User: One phenylalanine stands out on this target, a phosphoribosyltransferase domain-containing protein from Pseudomonadota: it sits on a strand, beside a helix lined with alanines and arginines.
Target sequence: MMKPLYSAEAIAARVHDLGDALNRQFKGEQMVHTVVTMNGAAVFAADLIRRISTPQTLHFTGGSYFQGAIKQEVAMNPETLPSNFNQAPVLVIEDILDSGNAIRQLRQILSDRGAGPITVVTLFKRVGSPSVADHAAFSLPRELFVVGYGLDMDGRYRELPGIYTFENTVMTGQTGRC
Starting binder, a 64-residue minibinder: METDEELDELIEGILKYGDTKSMTVEQMDRVVERAKKNPKYSKDVVYFLLVLLARHAEEKAAEQ

The two are predicted to dock like this:
């Protein structure tokens, strides 16, 4: 049974606050490179990038494909990123911070490619996760499984305007990428 | 009516810069259909394009 956790309105309010914080941070920058990790962060990214006043160049990493009959998730695909950021600031938009391994790896790739200041923003940070994101819209209990606002279960529920959880459902490794 | 090349230029501008500002709803529909058919774009990128354009359409409707 699905239970509402965050309304569309609550999410929009947090996205507005995050946009304001990012605009203060990027004040005076001529541009920012915005890296979107797909697919879970797509809706969050679409809403957040529209709040940022600084000109952006968008990049997409992650995603999925099929290898035979088995769907494969690619947490990171560095070939979609510029070979050199020329010391420009980089914004990373992620869905859920859990282990932080993908975020650490991405920060290293960006740094090796000459990124200037790197800012990481997540929709969710699981309780107990490492401090590798600069901003999170919400905190999540470690075991709570969520859908909606771009987050899915087996390709379903991404279209829901808010965030929902399943009552009495415990799920490990929901995102696996952050 | 736009050519495939003109639609591809619009898609590239949206995906690179997030720029949807001047598009009509009819252009949005053609952009989406073109992006679905062009093998250059993954299903995941097409999904982001759909989300971004839906948000833009909502903003245009709210301005009426």
């Amino acid at each position: 049974m699905m239970k509402p956790l965050y309304s569309a309105e609550a999410i929009a309010a947090r996205v507005h606050d995050l946009g304001d914080a990012l605009n203060r941070q990027f004040k005076g920058e001529q541009m920012v490179h915005t890296v979107v990790t797909m697919n879970g962060a797509a809706v969050f990214a679409a809403d957040l990038i529209r709040r940022i006043s600084t000109p952006q160049t968008l990049h997409f990493t992650g995603g999925s494909y099929f290898q035979g009959a088995i769907k494969q998730e690619v947490a990171m695909n560095p070939e979609t990123l510029p070979s050199n950021f020329n010391q420009a600031p980089v914004l990373v938009i992620e869905d859920i911070l859990d282990s932080g391994n993908a975020i650490r790896q991405l920060r290293q790739i960006l740094s090796d490619r000459g990124a200037g200041p790197i800012t990481v923003v997540t929709l969710f940070k699981r309780v107990g996760s490492p401090s590798v994101a600069d901003h999170a819209a919400f905190s999540l209990p470690r075991e709570l499984f969520v859908v909606g606002y771009g987050l899915d279960m087996d390709g379903r529920y991404r279209e829901l305007p808010g965030i929902y959880t399943f009552e009495n459902t415990v799920m490990t490794g929901q995102t696996g990428r952050c | 009516m736009e050519t495939d090349e003109e639609l591809d230029e619009l898609i590239e501008g949206i995906l690179k810069y997030g720029d949807t500002k001047s598009m009509t709803v009819e252009q949005m529909d053609r952009v989406v259909e073109r992006a679905k058919k062009n093998p250059k774009y993954s299903k995941d990128v097409v999904y982001f394009l759909l989300v971004l354009l839906a948000r833009h359409a909502e903003e245009k409707a709210a301005e009426q």
That phenylalanine is the target's Phe60. What meets it at the start?

Expert: The binder's Leu15, on helix 1, and Phe48, on helix 3. Phe48 also covers the target's Ala42, Ala45 and Ala46. Further along helix 3, the binder's Arg55 and Glu59 face the target's charged residues, Asp47 and Arg50. All of this is modelled: the structures are computed, and whether a substitution helps, harms or does nothing to binding is a computational verdict too, not a measurement.

User: Start with the charged end. True or false: R55S strengthens binding to the target.

Expert: False; binding is predicted to get much weaker, so the starting design remains the running best. Arg55 packs against the target's Asp47 and Arg50 and forms a salt bridge with Asp47. Ser55 keeps only a hydrogen bond to Asp47. Probably the short, neutral side chain can't replace the arginine's charge and reach, although some contacts around Leu15, Lys16 and Asp44 shift as well.

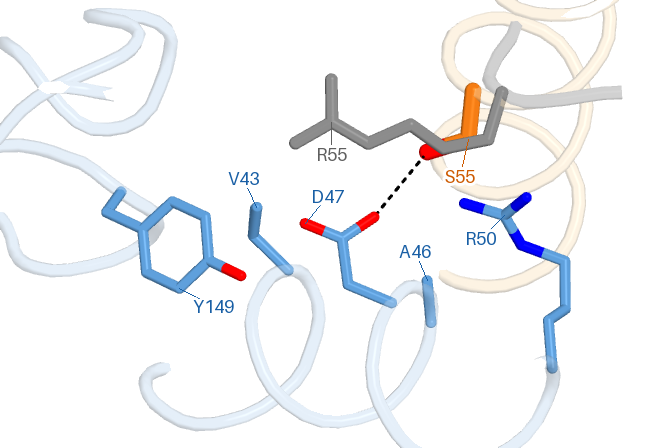
Close-up of R55S, with the old side chain in gray, the new one in orange and target residues including Asp47 and Arg50 in blue. Throughout, dashed lines are the polar contacts of just the one model drawn; some don't hold up in repeat predictions, and the text doesn't count them.

User: Now the aromatic on helix 3. Evaluate F48I: better binder, worse binder, or equivalent?

Expert: Worse binder, by a wide margin in the predictions, and it is not carried forward. Phe48 lies across the target's Ala42, Ala45, Ala46 and Phe60. With Ile48 the modelling settles on no reliable pose, so there are no new contacts to read. Isoleucine is still greasy but smaller and not aromatic, which may leave this surface poorly filled.

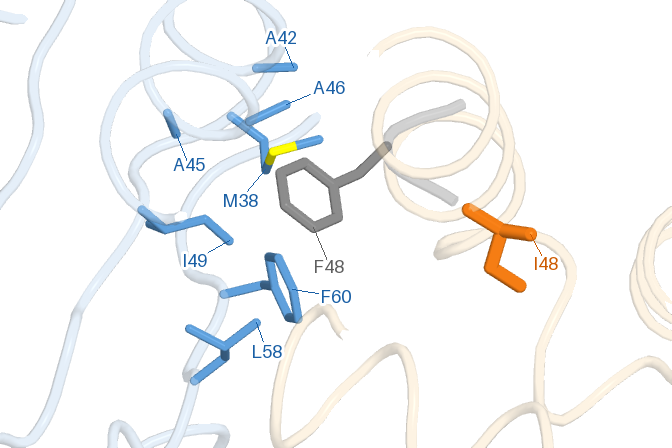
Close-up of F48I, laid onto the earlier design's pose, with target residues including Ala42, Ala45, Ala46 and Phe60.

User: Then keep the ring. Would the F48Y variant hurt the binder's grip on the target?

Expert: Yes, it is predicted to weaken binding greatly, and the running best stands. Tyr48 keeps the aromatic ring but adds a polar hydroxyl where Phe48 met the target's alanines and Phe60. That polar group may be unwelcome on so greasy a surface. Again the model gives no trustworthy placement, so this is only an inference.

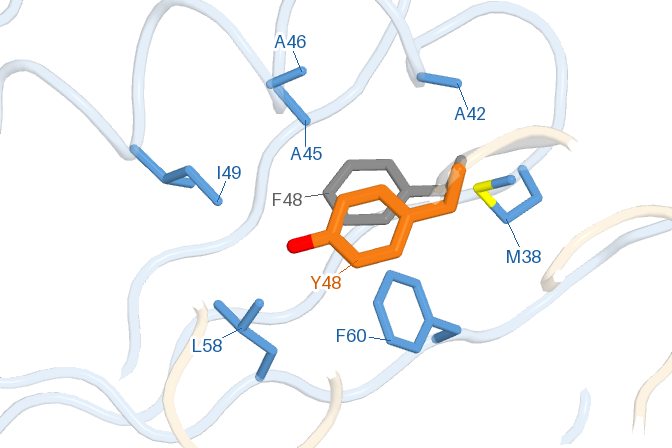
Close-up of F48Y, laid onto the earlier design's pose, with target residues including Ala42, Ala45, Ala46 and Phe60.

User: Move to the loop after helix 1. Would G18L leave the binder binding the target any differently from the running best?

Expert: Yes, far more strongly, according to the predictions, and G18L becomes the running best. Gly18 has no side chain and only brushes the target's Leu58. Leu18 packs against the target's Ile49, probably adding greasy contact where there was little. Nearby, Leu15 gains a backbone-to-backbone hydrogen bond with Leu58, Val45 reaches Phe60, and Lys16's backbone now bonds to Thr57 instead of Leu58.

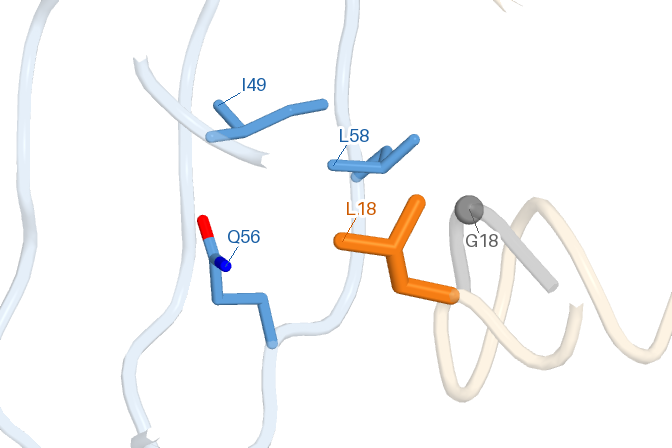
Close-up of G18L, with the target's Ile49, Gln56 and Leu58.

User: With Leu18 in place, is binding impaired by I14V?

Expert: No, it's predicted to be preserved, and the running best stays as it was. Ile14, on helix 1, makes only marginal contact with the target's Leu58, and Val14 does the same. Trimming one carbon from a side chain at the edge probably costs little. A few contacts of Leu15, Lys16, Asp44 and Val45 shift without a predicted net effect.

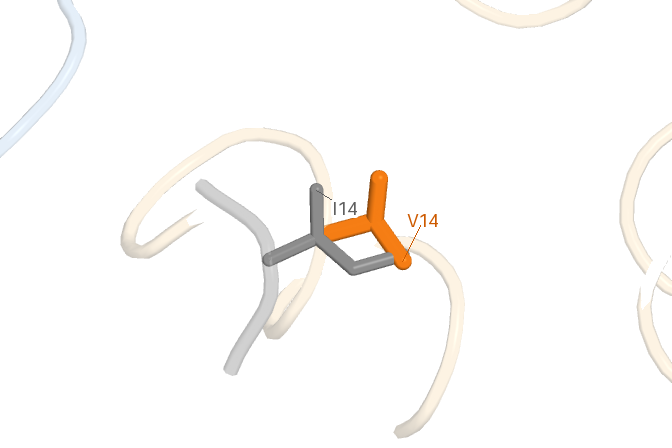
Close-up of I14V, where no target residue is close enough to be drawn.

User: The next step combines three substitutions on helix 3: Y47F, L50A and E58A. Compare that variant with the running best: which binds the target more tightly?

Expert: The triple variant, by prediction, and it becomes the running best. Phe47 keeps Tyr47's packing on the target's Met38, Asn39 and Ala42, without the hydroxyl. Positions 50 and 58 have no steady target contact before or after. The binder's Tyr17 gains a backbone-to-backbone hydrogen bond with Gln56. Because the three came together, none can claim the gain.

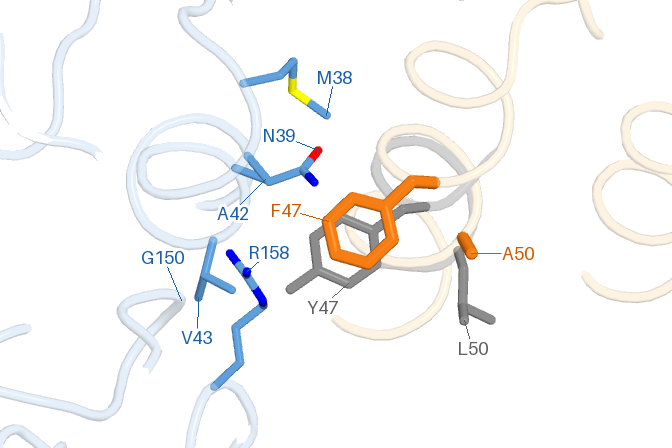
Close-up of Y47F and L50A, with target residues including Met38, Asn39 and Ala42.

User: Another triple: L18F, F48M and R55N. True or false: it strengthens binding to the target.

Expert: False; binding is predicted to become much weaker, and the triple is dropped. In the running best, Leu18 packs on the target's Ile49, Phe48 covers a broad patch from Val36 to Phe60, and Arg55 pairs with Asp47. No dependable pose emerges for the variant. Losing the ring at 48 and the charge at 55 may both matter, but this step can't separate them, or clear L18F.

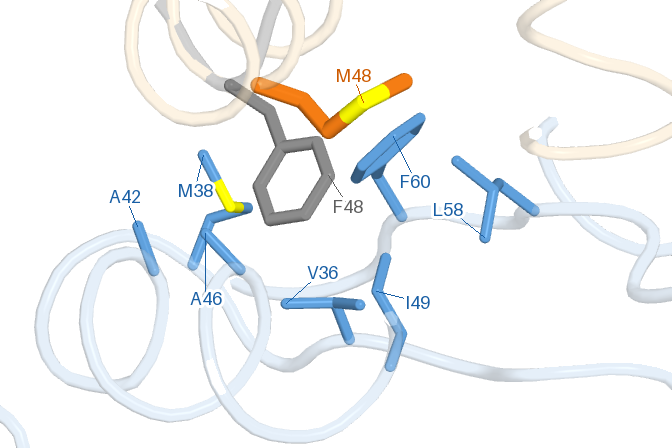
Close-up of F48M, laid onto the earlier design's pose, with target residues including Val36, Met38, Ile49 and Phe60.

User: Evaluate F47W, L52V and E59Q together: better binder, worse binder, or equivalent?

Expert: Worse binder, with a large predicted loss, so the running best is unchanged. Phe47 packs on the target's Met38, Asn39 and Ala42; Leu52 on Ala46, Ile49 and Arg50; Glu59 forms salt bridges with Arg50 and Arg51. The substitutions enlarge the first side chain, shorten the second and neutralize the third. Any of these could be harmful, and without a confident model the blame stays shared.

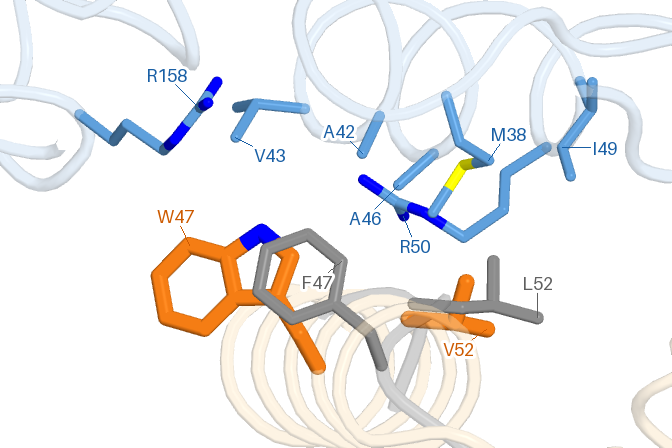
Close-up of F47W and L52V, with target residues including Met38, Ala42, Ala46 and Ile49.

User: Would the variant carrying K16I, L52S and H56N hurt the binder's grip on the target?

Expert: Yes, the predictions have it weakening binding severely, and it goes no further. Leu52 sits against the target's Ala46, Ile49 and Arg50, so a small polar serine is a plausible culprit. Lys16 contributes a backbone hydrogen bond to Thr57, and His56 only grazes Arg50. The new interface can't be modelled with confidence, and the three effects remain entangled.

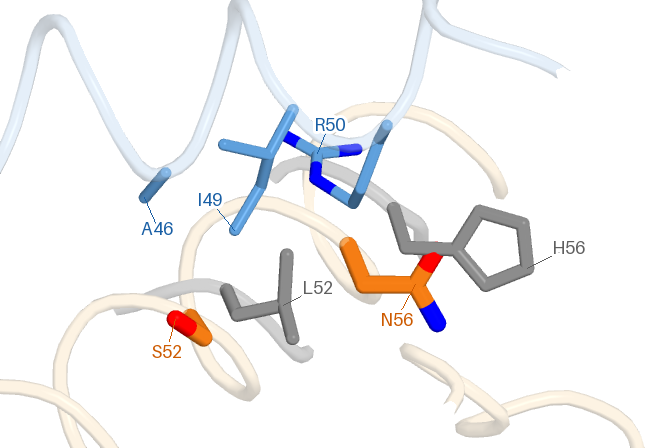
Close-up of L52S and H56N, with the target's Ala46, Ile49 and Arg50.

User: Back to one substitution. Would L15I leave the binder binding the target any differently from the running best?

Expert: Yes, much more weakly, as predicted, so Leu15 stays. Leu15 packs on the target's Phe60 and shares a backbone-to-backbone hydrogen bond with Leu58. Isoleucine has the same size and greasiness, only a different branching, so shape may be what counts. The contacts don't settle it, since the variant yields no confident pose.

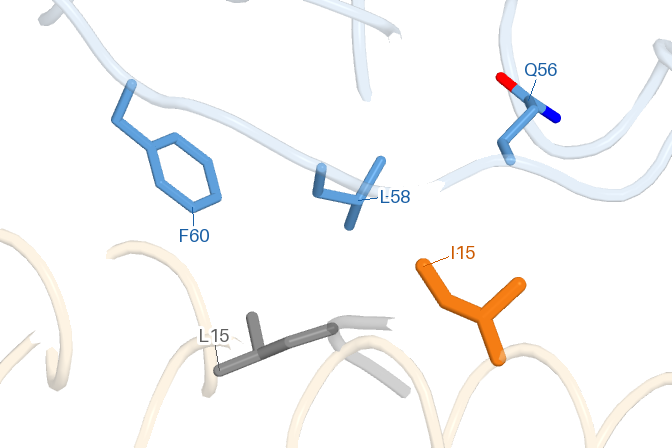
Close-up of L15I, laid onto the earlier design's pose, with the target's Gln56, Leu58 and Phe60.

User: Is binding impaired by T20I, in the loop near Leu18?

Expert: Not at all; it's predicted to be enhanced, and T20I joins the running best. Thr20 has no steady contact with the target. Ile20 packs on the target's Arg50, so the larger, greasier side chain probably adds contact along the arginine.

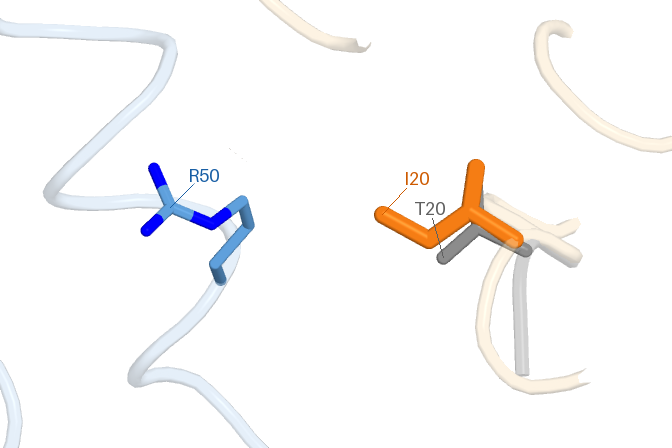
Close-up of T20I, with the target's Arg50.

User: Arg50 also meets the binder's Glu59. Compare the E59R variant with the running best: which binds the target more tightly?

Expert: The running best does, by prediction; E59R is plainly weaker and is set aside. Glu59 forms salt bridges with the target's Arg50 and Arg51. Arg59 has only a slight touch on Arg50. The likely reason is charge: attraction gives way to repulsion between positive groups.

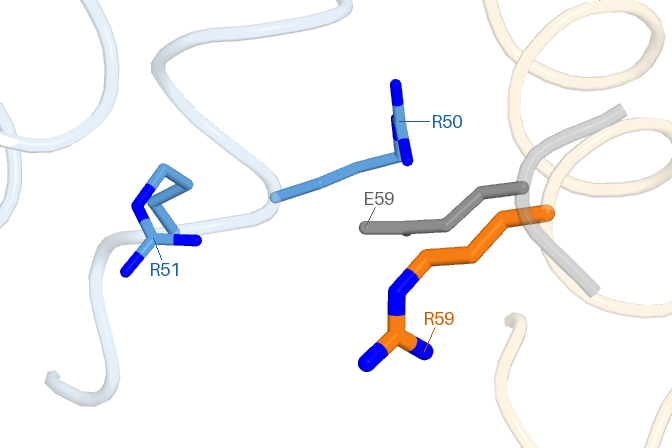
Close-up of E59R, with the target's Arg50 and Arg51.

User: Position 48 once more. True or false: F48V strengthens binding to the target.

Expert: False; binding is predicted to be far weaker, and Phe48 is kept. Here the model does show the new contacts. Phe48 touches the target's Val36, Met38, Ala42, Ala45, Ala46, Ile49 and Phe60, while Val48 reaches only Met38 and Phe60. The smaller side chain probably leaves much of the patch uncovered. Tyr17 and Asp44 pick up contacts elsewhere, evidently without making up for it.

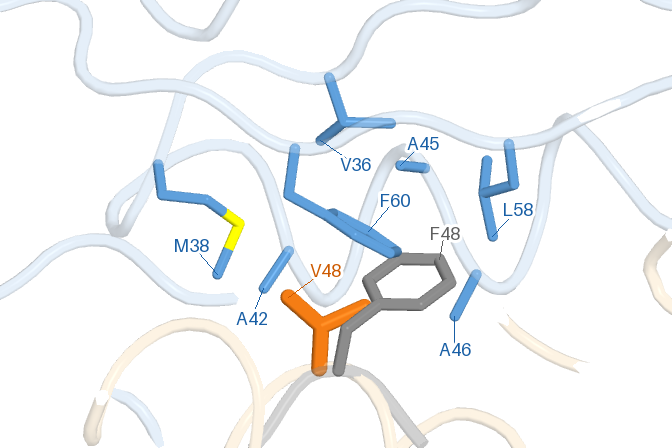
Close-up of F48V, with target residues including Val36, Met38, Ala42, Ala46 and Phe60.

User: Evaluate L15N: better binder, worse binder, or equivalent?

Expert: Worse binder, again by a large predicted margin, and not carried forward. Asn15 keeps the backbone-to-backbone hydrogen bond with the target's Leu58 but loses the packing on Phe60. A polar side chain is probably a poor partner for that ring. The neighbouring backbone bond from Lys16 to Thr57 disappears too.

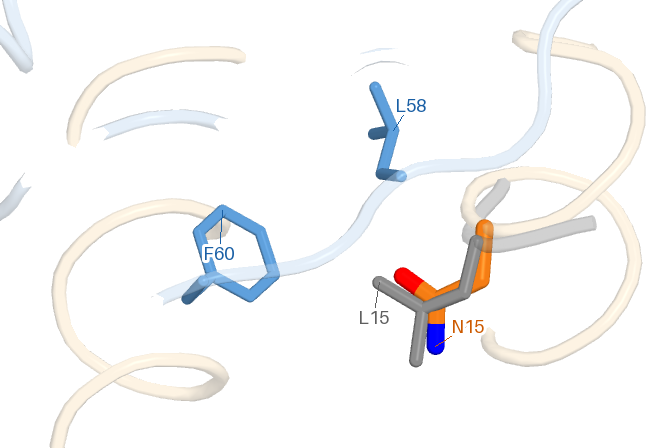
Close-up of L15N, with the target's Leu58 and Phe60.

User: And Lys16 itself: would the K16Q variant hurt the binder's grip on the target?

Expert: No, binding is expected to hold steady, and the running best keeps its lysine. The contact here is a hydrogen bond from the binder's backbone to the target's Thr57, and it survives the substitution. That suggests the lysine's charge matters little.

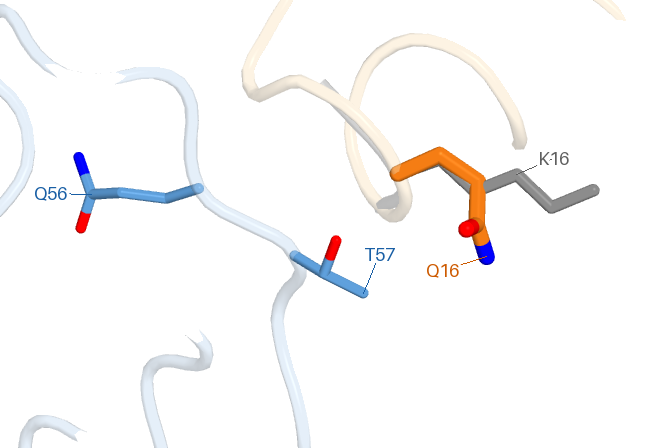
Close-up of K16Q, with the target's Gln56 and Thr57.

User: So which design finishes on top?

Expert: The one carrying G18L, Y47F, L50A, E58A and T20I, predicted to bind far better than the start.
Final binder: METDEELDELIEGILKYLDIKSMTVEQMDRVVERAKKNPKYSKDVVFFLAVLLARHAAEKAAEQ

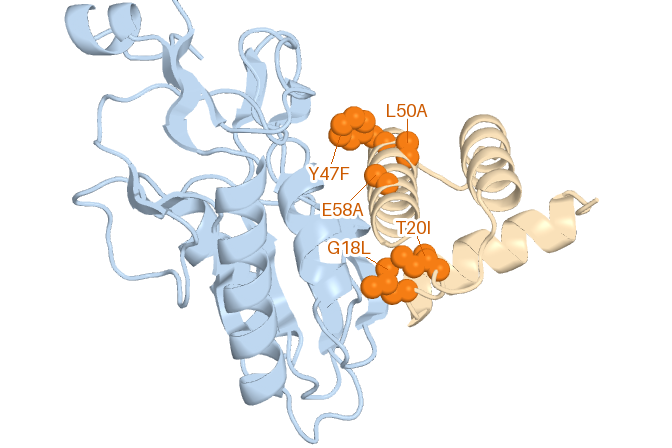
The whole final complex, with the target in pale blue, the binder in pale orange and the side chains that differ from the start as orange spheres.

User: What does this target want from a binder, then?

Expert: The predictions favor a greasy center with charges matched at its edge. Position 48 wants phenylalanine: isoleucine, valine and tyrosine each fail alone, and methionine fails in a combination. Position 15 wants leucine against the target's Phe60, since neither isoleucine nor asparagine serves. In the loop, leucine at 18 and isoleucine at 20 each help alone, by reaching Ile49 and Arg50.

On the charged side, keep arginine at 55 for Asp47 and glutamate at 59 for Arg50 and Arg51; avoid a short neutral side chain at the first and a positive one at the second. Leucine at 52 looks worth keeping, though its replacements were only tried in groups. Phenylalanine at 47 suits the final design, but its own share of the gain is unknown. Positions 14 and 16 tolerate the mild changes I14V and K16Q. Whether any of these designs truly binds remains untested.